Biochemist: What is the target, and what are we starting from?

Structural biologist: It is a DUF4241 domain-containing protein from an unclassified Mesorhizobium. The site is mostly loops, with some helix and strand, and mixes acidic and hydrophobic side chains. Everything I say about structure and binding comes from computation, not measurement.

Biochemist: The target sequence is: MSVCLNWAKGGYQRNRLIKEIDMGRLYLPTGRLVCCDPFSVGEAGPLDLELTPGHYVVRLVQAPMDIWGERVALAAVIFNEDEPDSATPAQRQNMPDKAGIHVESGLACFTDEDTRRLFANRLTAFQHEREDTSYYEAVLEKEFAASASPDGLQTGNRNMHFPVRGDQRNIAMFASGLGDGIYQAEWLMAGTSPCRLVVDFGVLK

The starting binder, a nanobody numbered sequentially, is: QVQLVESGGALVQPGGSLRLSCAASGFTLRKASPRWYRQAPGKEREWVAGMSGFDGFISYEDSVKGRFTISRDDARNTVYLQMNSLKPEDTAVYYCNVFKGVHYWGQGTQVTVSS

The predicted pose of the binder on its target:
């Protein structure tokens, strides 16, 4: 049983050290879900199952890790409350032989394919204008700092409306548990229908 | 214009130590993701160590854990690789890579470990 499926079936419920965090909802106007490093969106594409367009809950699972403190162990998009009975590897639709979510900035995200294309265009335009810095440092960091919770300790996770504040389209960003690396995502299936998409960041056993 | 310059490569005896430096110019290392790679003769380039830009999480290739330490000095805009207990199999050209929206590469510095 994979970590993702085990979590969904309550296998970690007795572990009082894990926390689940509600990040709000992700808008999927096309139903084509993307999971990638937000600073590599130009090289990303939708995953291999298409969903009904709509809004879906994003949930994180955090666990403590030695001197690194709380780390995101799992990130999930919840499509419904069906009980999953199996897990299937999630692959990119355009690159079925290229498994995994390649994280290079220490961040991952969920978004819709149309929103991905808009963000990729924004990053390209930004990079043409500013060769000496990154979109995160120049734009996003201030947004995250201005919205930091009183706790302050969870500032790496942000559900950002894009391209403008108040837009239904959004990008759910979160830290990757073991930092940079290649991570596996799975469709959790109830019969032949997906009920969740879950990324395993390698923190839980 | 962005540039990475590695330095500190040398010939050293087994068991010795070296510190590699990677000086960045044209951008700041703050929130960048620096890495060290190495390429031995006749082999593919391999990842050695990295530091995530977002939160500073550090990771190492298994064969160097406990011997190598990646670090950064944002005031000097420089990334370091402290290499201790060097072995002949550590002989390679060491490359600095920094990801900050795009990948930047240095030209490499030669490390040779031989008795």
């Amino acid at each position: 049983m994979s970590v993702c499926l085990n979590w969904a079936k309550g296998g970690y419920q007795r572990n009082r050290l894990i926390k689940e965090i509600d990040m709000g909802r992700l808008y999927l106007p096309t139903g084509r879900l993307v999971c990638c490093d937000p600073f590599s969106v130009g090289e990303a594409g939708p995953l291999d199952l298409e969903l009904t367009p709509g809004h879906y809950v994003v949930r994180l699972v955090q666990a403590p890790m030695d001197i690194w403190g709380e780390r995101v162990a799992l990130a999930a998009v919840i499509f419904n409350e069906d009980e999953p009975d199996s897990a299937t590897p999630a692959q990119r639709q355009n690159m079925p032989d290229k498994a995994g979510i390649h994280v290079e900035s220490g961040l991952a995200c969920f978004t819709d394919e149309d929103t991905r294309r808009l963000f990729a265009n924004r990053l390209t335009a930004f990079q043409h204008e500013r060769e000496d810095t990154s979109y995160y440092e120049a734009v996003l960091e201030k947004e995250f700092a201005a919205s930091a919770s009183p706790d302050g300790l969870q500032t790496g996770n942000r559900n950002m409306h894009f391209p403008v504040r108040g837009d239904q389209r959004n990008i759910a960003m979160f830290a990757s548990g073991l930092g940079d690396g290649i991570y596996q995502a799975e469709w959790l299936m109830a019969g032949t229908s997906p009920c969740r998409l879950v990324v395993d960041f390698g923190v839980l056993k | 214009q962005v540039q990475l310059v590695e330095s500190g490569g040398a010939l050293v005896q087994p068991g010795g130590s070296l510190r590699l430096s990677c000086a960045a110019s044209g951008f700041t290392l703050r929130k960048a993701s620096p890495r060290w790679y190495r390429q031995a003769p006749g082999k593919e380039r391999e990842w050695v160590a990295g530091m995530s830009g977002f939160d500073g999480f550090i990771s190492y290739e298994d064969s160097v854990k406990g011997r190598f330490t990646i670090s950064r000095d944002d005031a000097r805009n420089t990334v370091y690789l402290q290499m201790n207990s060097l072995k002949p199999e550590d002989t390679a050209v060491y490359y600095c890579n920094v990801f900050k929206g795009v990948h930047y590469w240095g030209q490499g510095t030669q490390v040779t470990v031989s008795s």

If the binder carried Lys31 to Tyr, Ala32 to Leu and Val102 to Lys, would binding get stronger?

Structural biologist: No, it is predicted to weaken sharply. Lys31 in CDR1 rests against the target's Tyr136, while the other two make no steady contact. The mutant has no reliable pose, so contacts cannot explain the loss.

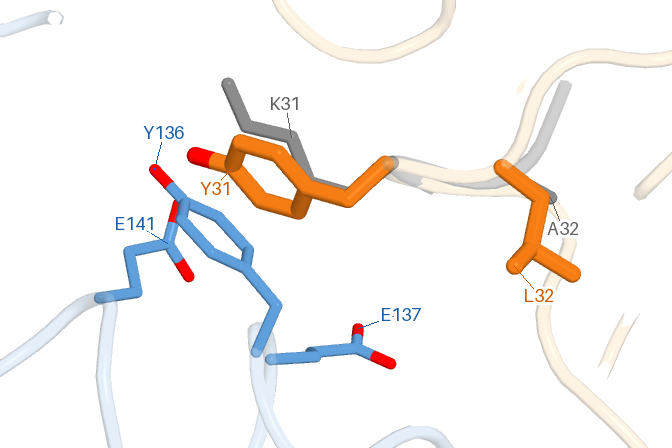
Lys31 to Tyr and Ala32 to Leu, overlaid on the earlier pose near target Tyr136, Glu137 and Glu141, with old side chains gray, new ones orange and target residues blue. Here and below, any dashes link polar atoms that lie close in one sampled model; the text goes by what most predictions agree on, which may be fewer bonds.

Biochemist: Should a mutant with Phe54 to Met, Asp55 to Ser and Lys100 to Arg bind worse than the current lead?

Structural biologist: Yes, far worse in the prediction, with no dependable pose. Phe54 in CDR2 lies against a target patch including Leu107 and Tyr136. Asp55 forms a salt bridge with target Arg71, and Lys100 in CDR3 with target Glu137. Serine gives up a charge, but the mutations' effects cannot be separated.

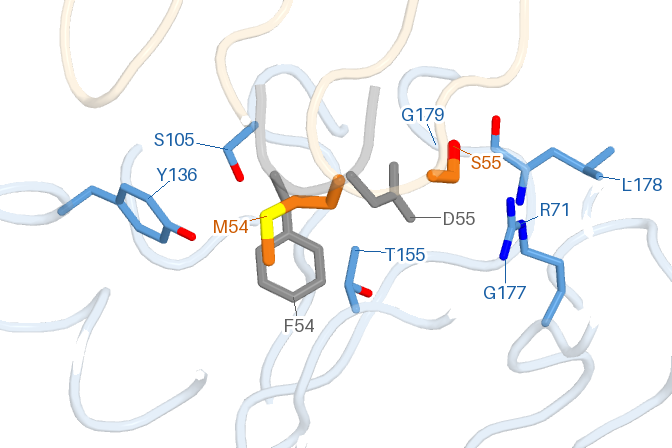
Phe54 to Met and Asp55 to Ser, with target Arg71, Ser105 and Tyr136.

Biochemist: Are Phe54 to Trp and Phe57 to Leu tolerated without loss of affinity?

Structural biologist: No, predicted affinity falls steeply and the placement becomes uncertain. Phe57 in CDR2 spreads over target Met65, Trp68 and Leu178. Leucine may cover too little there, or tryptophan may crowd position 54.

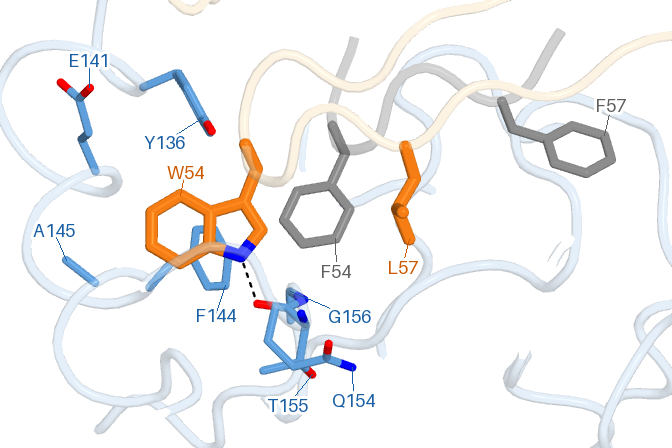
Phe54 to Trp and Phe57 to Leu, with target Tyr136, Phe144 and Thr155.

Biochemist: What would you anticipate from Lys31 to Asn with Phe99 to Leu?

Structural biologist: A large predicted decline, with no trustworthy pose. Phe99 in CDR3 sits against target Phe39, Glu104 and Ser105. Losing its ring could matter, as could shortening the side chain that reaches target Tyr136.

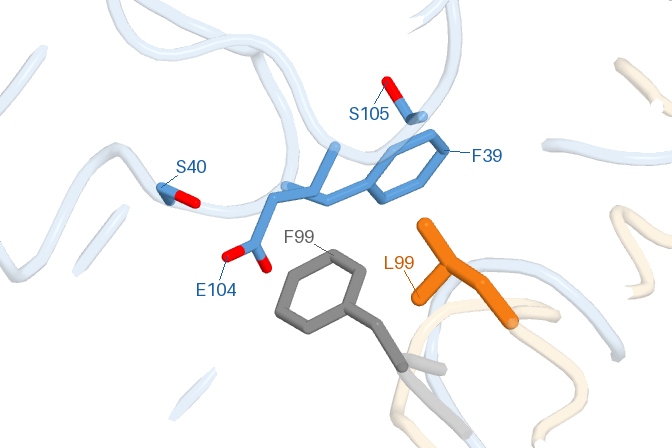
Phe99 to Leu, with target Phe39, Glu104 and Ser105.

Biochemist: Is binding better after Ile58 to Leu, or not?

Structural biologist: Not better; it is modelled as about the same. Both side chains lean on target Trp68, which suggests either hydrophobic shape serves. We keep Ile58.

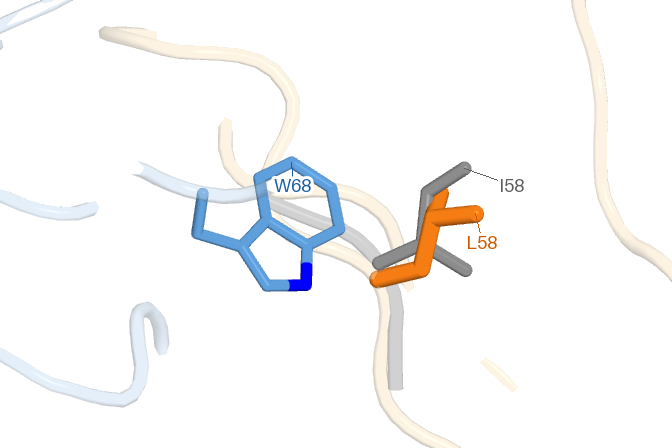
Ile58 to Leu, with target Trp68.

Biochemist: What consequence does Asp55 to Ile have?

Structural biologist: Predicted binding becomes much weaker, and the binder finds no clear pose. Isoleucine cannot pair with target Arg71, and since this is the only mutation, that salt bridge looks important.

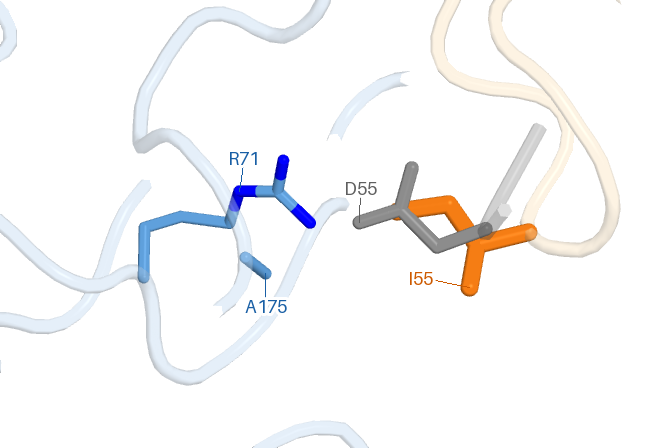
Asp55 to Ile, overlaid on the earlier pose, with target Arg71 and Ala175.

Biochemist: Would Phe99 to Tyr strengthen binding?

Structural biologist: No, it is expected to weaken instead. The ring keeps its target neighbours, and the hydroxyl adds a hydrogen bond to the backbone of target Phe39. Perhaps that bond does not repay the cost of taking a polar group out of water.

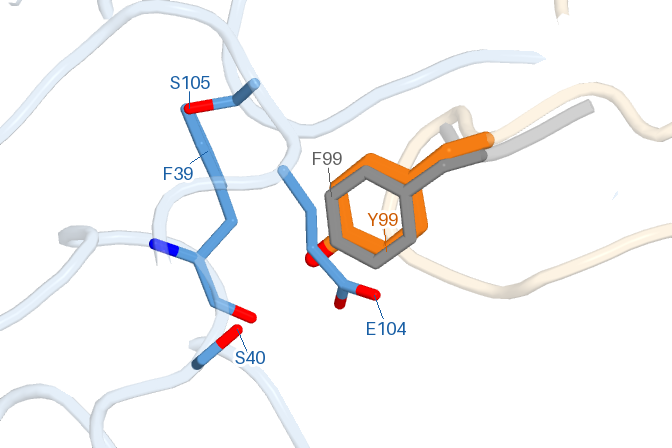
Phe99 to Tyr, with target Phe39, Ser40, Glu104 and Ser105.

Biochemist: Should Lys31 to Tyr, Phe54 to Val and Lys100 to Asn together bind worse than the current lead?

Structural biologist: No, this mutant is predicted to bind better, and it becomes the current lead. Tyr31 extends the contact from target Tyr136 to Glu137 and Glu141, hydrogen bonding to the last. Val54 covers less than phenylalanine but keeps target Leu107, Tyr136 and a backbone hydrogen bond with Ser105. Asn100 gives up the salt bridge and only grazes the target. Tyrosine's wider reach may help, but no single mutation can take the credit.

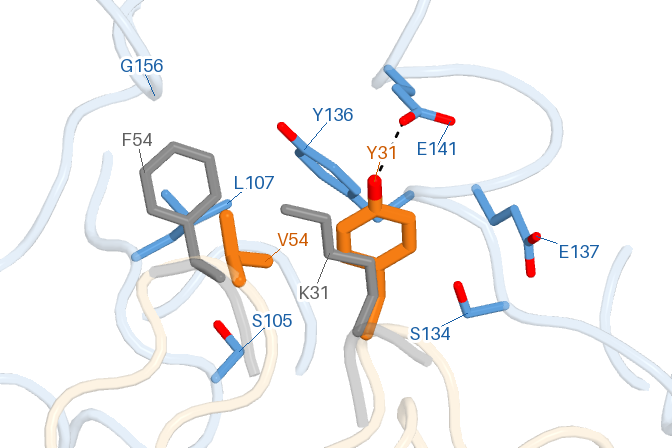
Phe54 to Val and Lys31 to Tyr, with target Ser105, Leu107, Tyr136 and Glu141.

Biochemist: Does affinity survive Ser33 to Leu with Ser52 to His?

Structural biologist: No, much of the predicted affinity is lost, along with any convincing pose. Ser33 hydrogen bonds to the backbone of target Glu104, and Ser52 to target Asp180. Larger side chains probably fit poorly where these small hydroxyls sit.

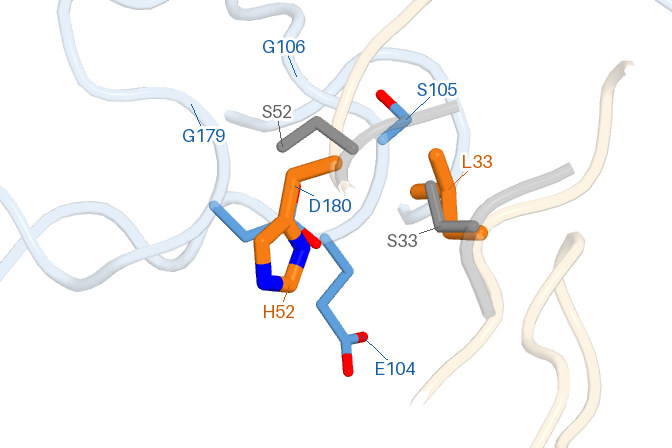
Ser52 to His and Ser33 to Leu, overlaid on the earlier pose, with target Glu104 and Asp180.

Biochemist: What do you expect from Ala32 to Leu and Val102 to Lys on the current lead?

Structural biologist: A predicted improvement, so both are carried forward. Leu32 reaches target Ser134, where alanine had no steady partner. Lys102 trades valine's contact with target Gln127 for a light brush with Glu131. The binder's Thr28, Ser33 and Asn100 gain hydrogen bonds, though its Arg30 loses a salt bridge with target Glu141. This pair fared badly with Tyr31 in the starting binder, so the background at 54 and 100 seems to matter.

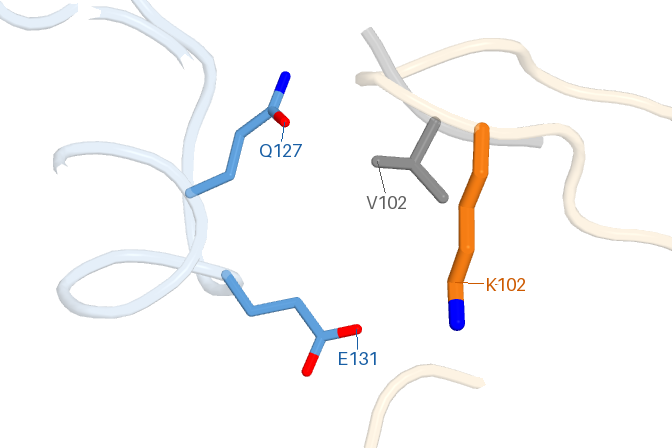
Val102 to Lys, with target Gln127 and Glu131.

Biochemist: Is binding better after Thr28 to Ile and Gly56 to Ser?

Structural biologist: It is computed to be far worse, with no settled pose. Thr28 in CDR1 hydrogen bonds to target Glu137 and, backbone to backbone, to Asp132; Gly56 just skims target Trp68. Isoleucine lacks the hydroxyl, and serine may strain a turn that suits glycine. Either could be responsible.

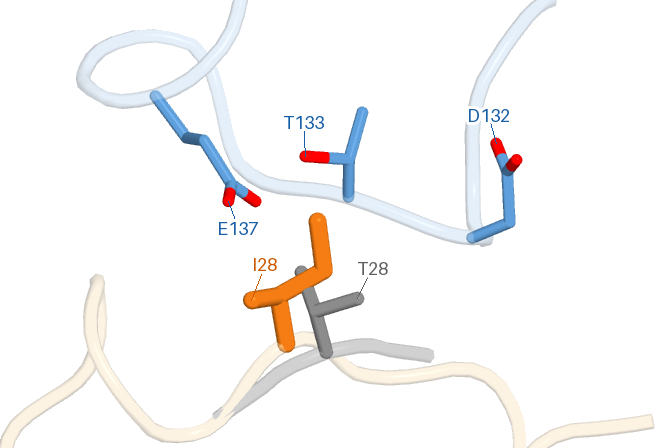
Thr28 to Ile, overlaid on the earlier pose, with target Asp132, Thr133 and Glu137.

Biochemist: What does Pro34 to Ser do to binding?

Structural biologist: Predicted binding becomes stronger, making this the current lead. Neither residue steadily touches the target, so the effect is presumably indirect, perhaps through a less constrained backbone. Val54 regains its backbone hydrogen bond with target Ser105, and Phe99 its contact with that serine, while Thr28 loses its bond to target Glu137.

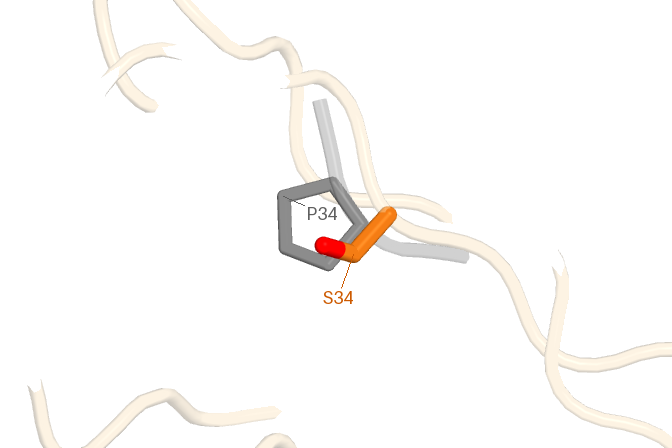
Pro34 to Ser, with no target residue close enough to draw.

Biochemist: Would Arg35 to His, Ser52 to Lys and Asp55 to Trp make binding stronger?

Structural biologist: No, it is predicted to weaken greatly, and no credible pose emerges. Arg35 bonds to the backbone of target Glu104 and forms a salt bridge with Asp180, which Ser52 also holds. Histidine is shorter and mostly neutral, lysine may be too long, and tryptophan cannot balance the charge of target Arg71. Any of these could contribute.

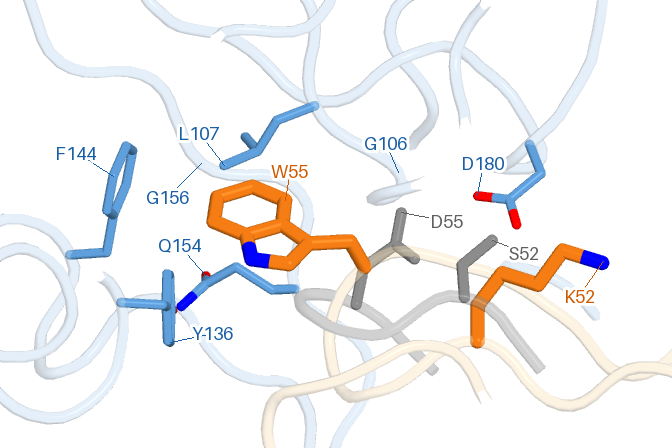
Asp55 to Trp and Ser52 to Lys, with target Leu107, Tyr136 and Asp180.

Biochemist: Should Thr28 to Ser, Tyr31 to Ile and Asp55 to Tyr bind worse than the current lead?

Structural biologist: Yes, much worse in the model, and the pose shifts. Ser28 lets go of target Asp132, and Ile31 retains only target Tyr136. Tyr55 meets target Ala175 and swaps the Arg71 salt bridge for a hydrogen bond from its own backbone. Val54 and Phe57 also shed contacts. This fits a need for Asp55, without isolating it.

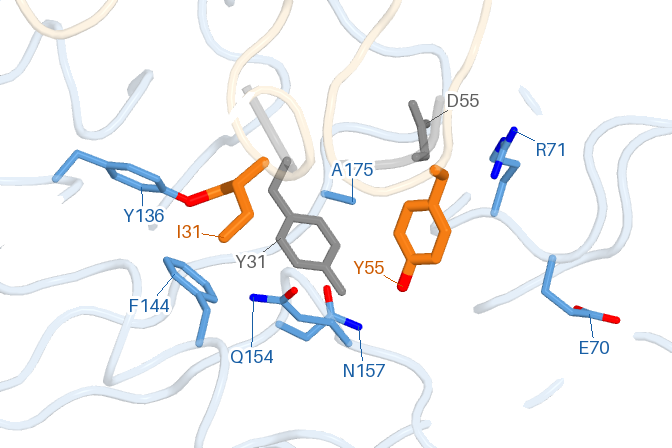
Asp55 to Tyr and Tyr31 to Ile, with the old binder overlaid on the new pose, near target Arg71, Tyr136 and Ala175.

Biochemist: Are Gly26 to Thr and Tyr31 to Arg tolerated?

Structural biologist: Yes, with predicted affinity about unchanged, so the current lead stays. Position 26 hardly meets the target either way. Arg31 still lies on target Tyr136 and replaces the hydrogen bond to Glu141 with a salt bridge, while the binder's Arg30 pairs with target Glu137. The exchange looks roughly even.

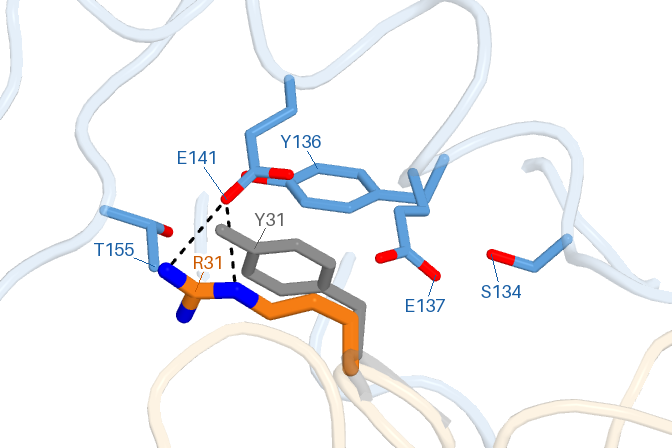
Tyr31 to Arg, with target Tyr136, Glu137 and Glu141.

Biochemist: What would you anticipate from Tyr104 to Lys?

Structural biologist: Essentially no predicted change, and we keep the tyrosine. Its hydrogen bond to target Glu131 disappears and lysine finds no steady partner, so that bond seems dispensable. Val54's backbone bond with target Ser105 also drops out.

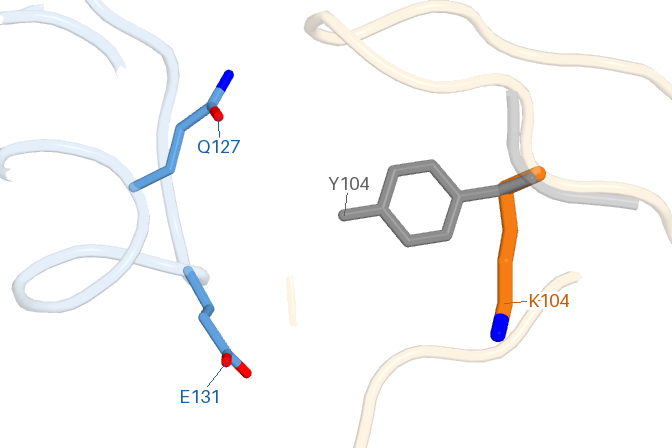
Tyr104 to Lys, with target Gln127 and Glu131.

Biochemist: Which design comes out best overall?

Structural biologist: The one carrying Tyr31, Leu32, Ser34, Val54, Asn100 and Lys102. It is predicted to bind far better than the start, with a confidently modelled interface.

Its sequence is: QVQLVESGGALVQPGGSLRLSCAASGFTLRYLSSRWYRQAPGKEREWVAGMSGVDGFISYEDSVKGRFTISRDDARNTVYLQMNSLKPEDTAVYYCNVFNGKHYWGQGTQVTVSS

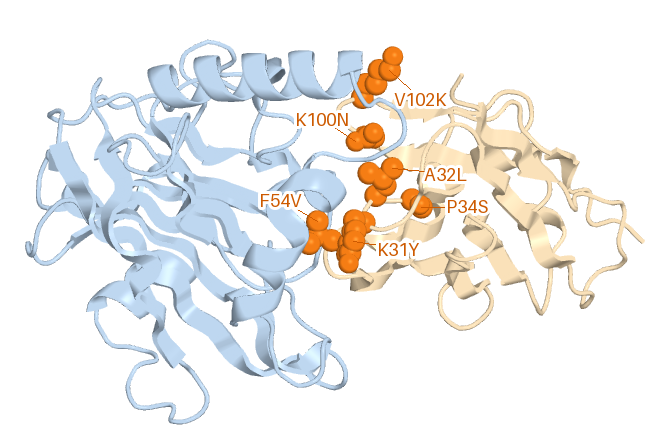
The final complex, target pale blue and binder pale orange, with side chains that differ from the start as orange spheres.

Biochemist: So what does this target want from a binder?

Structural biologist: The predictions favor an acid at binder position 55 facing target Arg71, and phenylalanine rather than tyrosine at 99 against target Phe39. They favor serine over proline at 34, just off the interface.

Evidence from combined mutations is less direct. It supports small hydroxyl side chains at 33 and 52 and arginine at 35, around target Glu104 and Asp180. It also supports Phe57 beside target Trp68, a compact valine at 54, and tyrosine or arginine at 31, long enough to touch target Tyr136 and bond to Glu141. Positions 26, 58 and 104 look more forgiving.

The predictions argue against removing the charge at 55, crowding the serines, or changing Thr28 and Gly56 together. They also caution against assuming that an extra hydrogen bond helps, or that mutations behave alike in every background.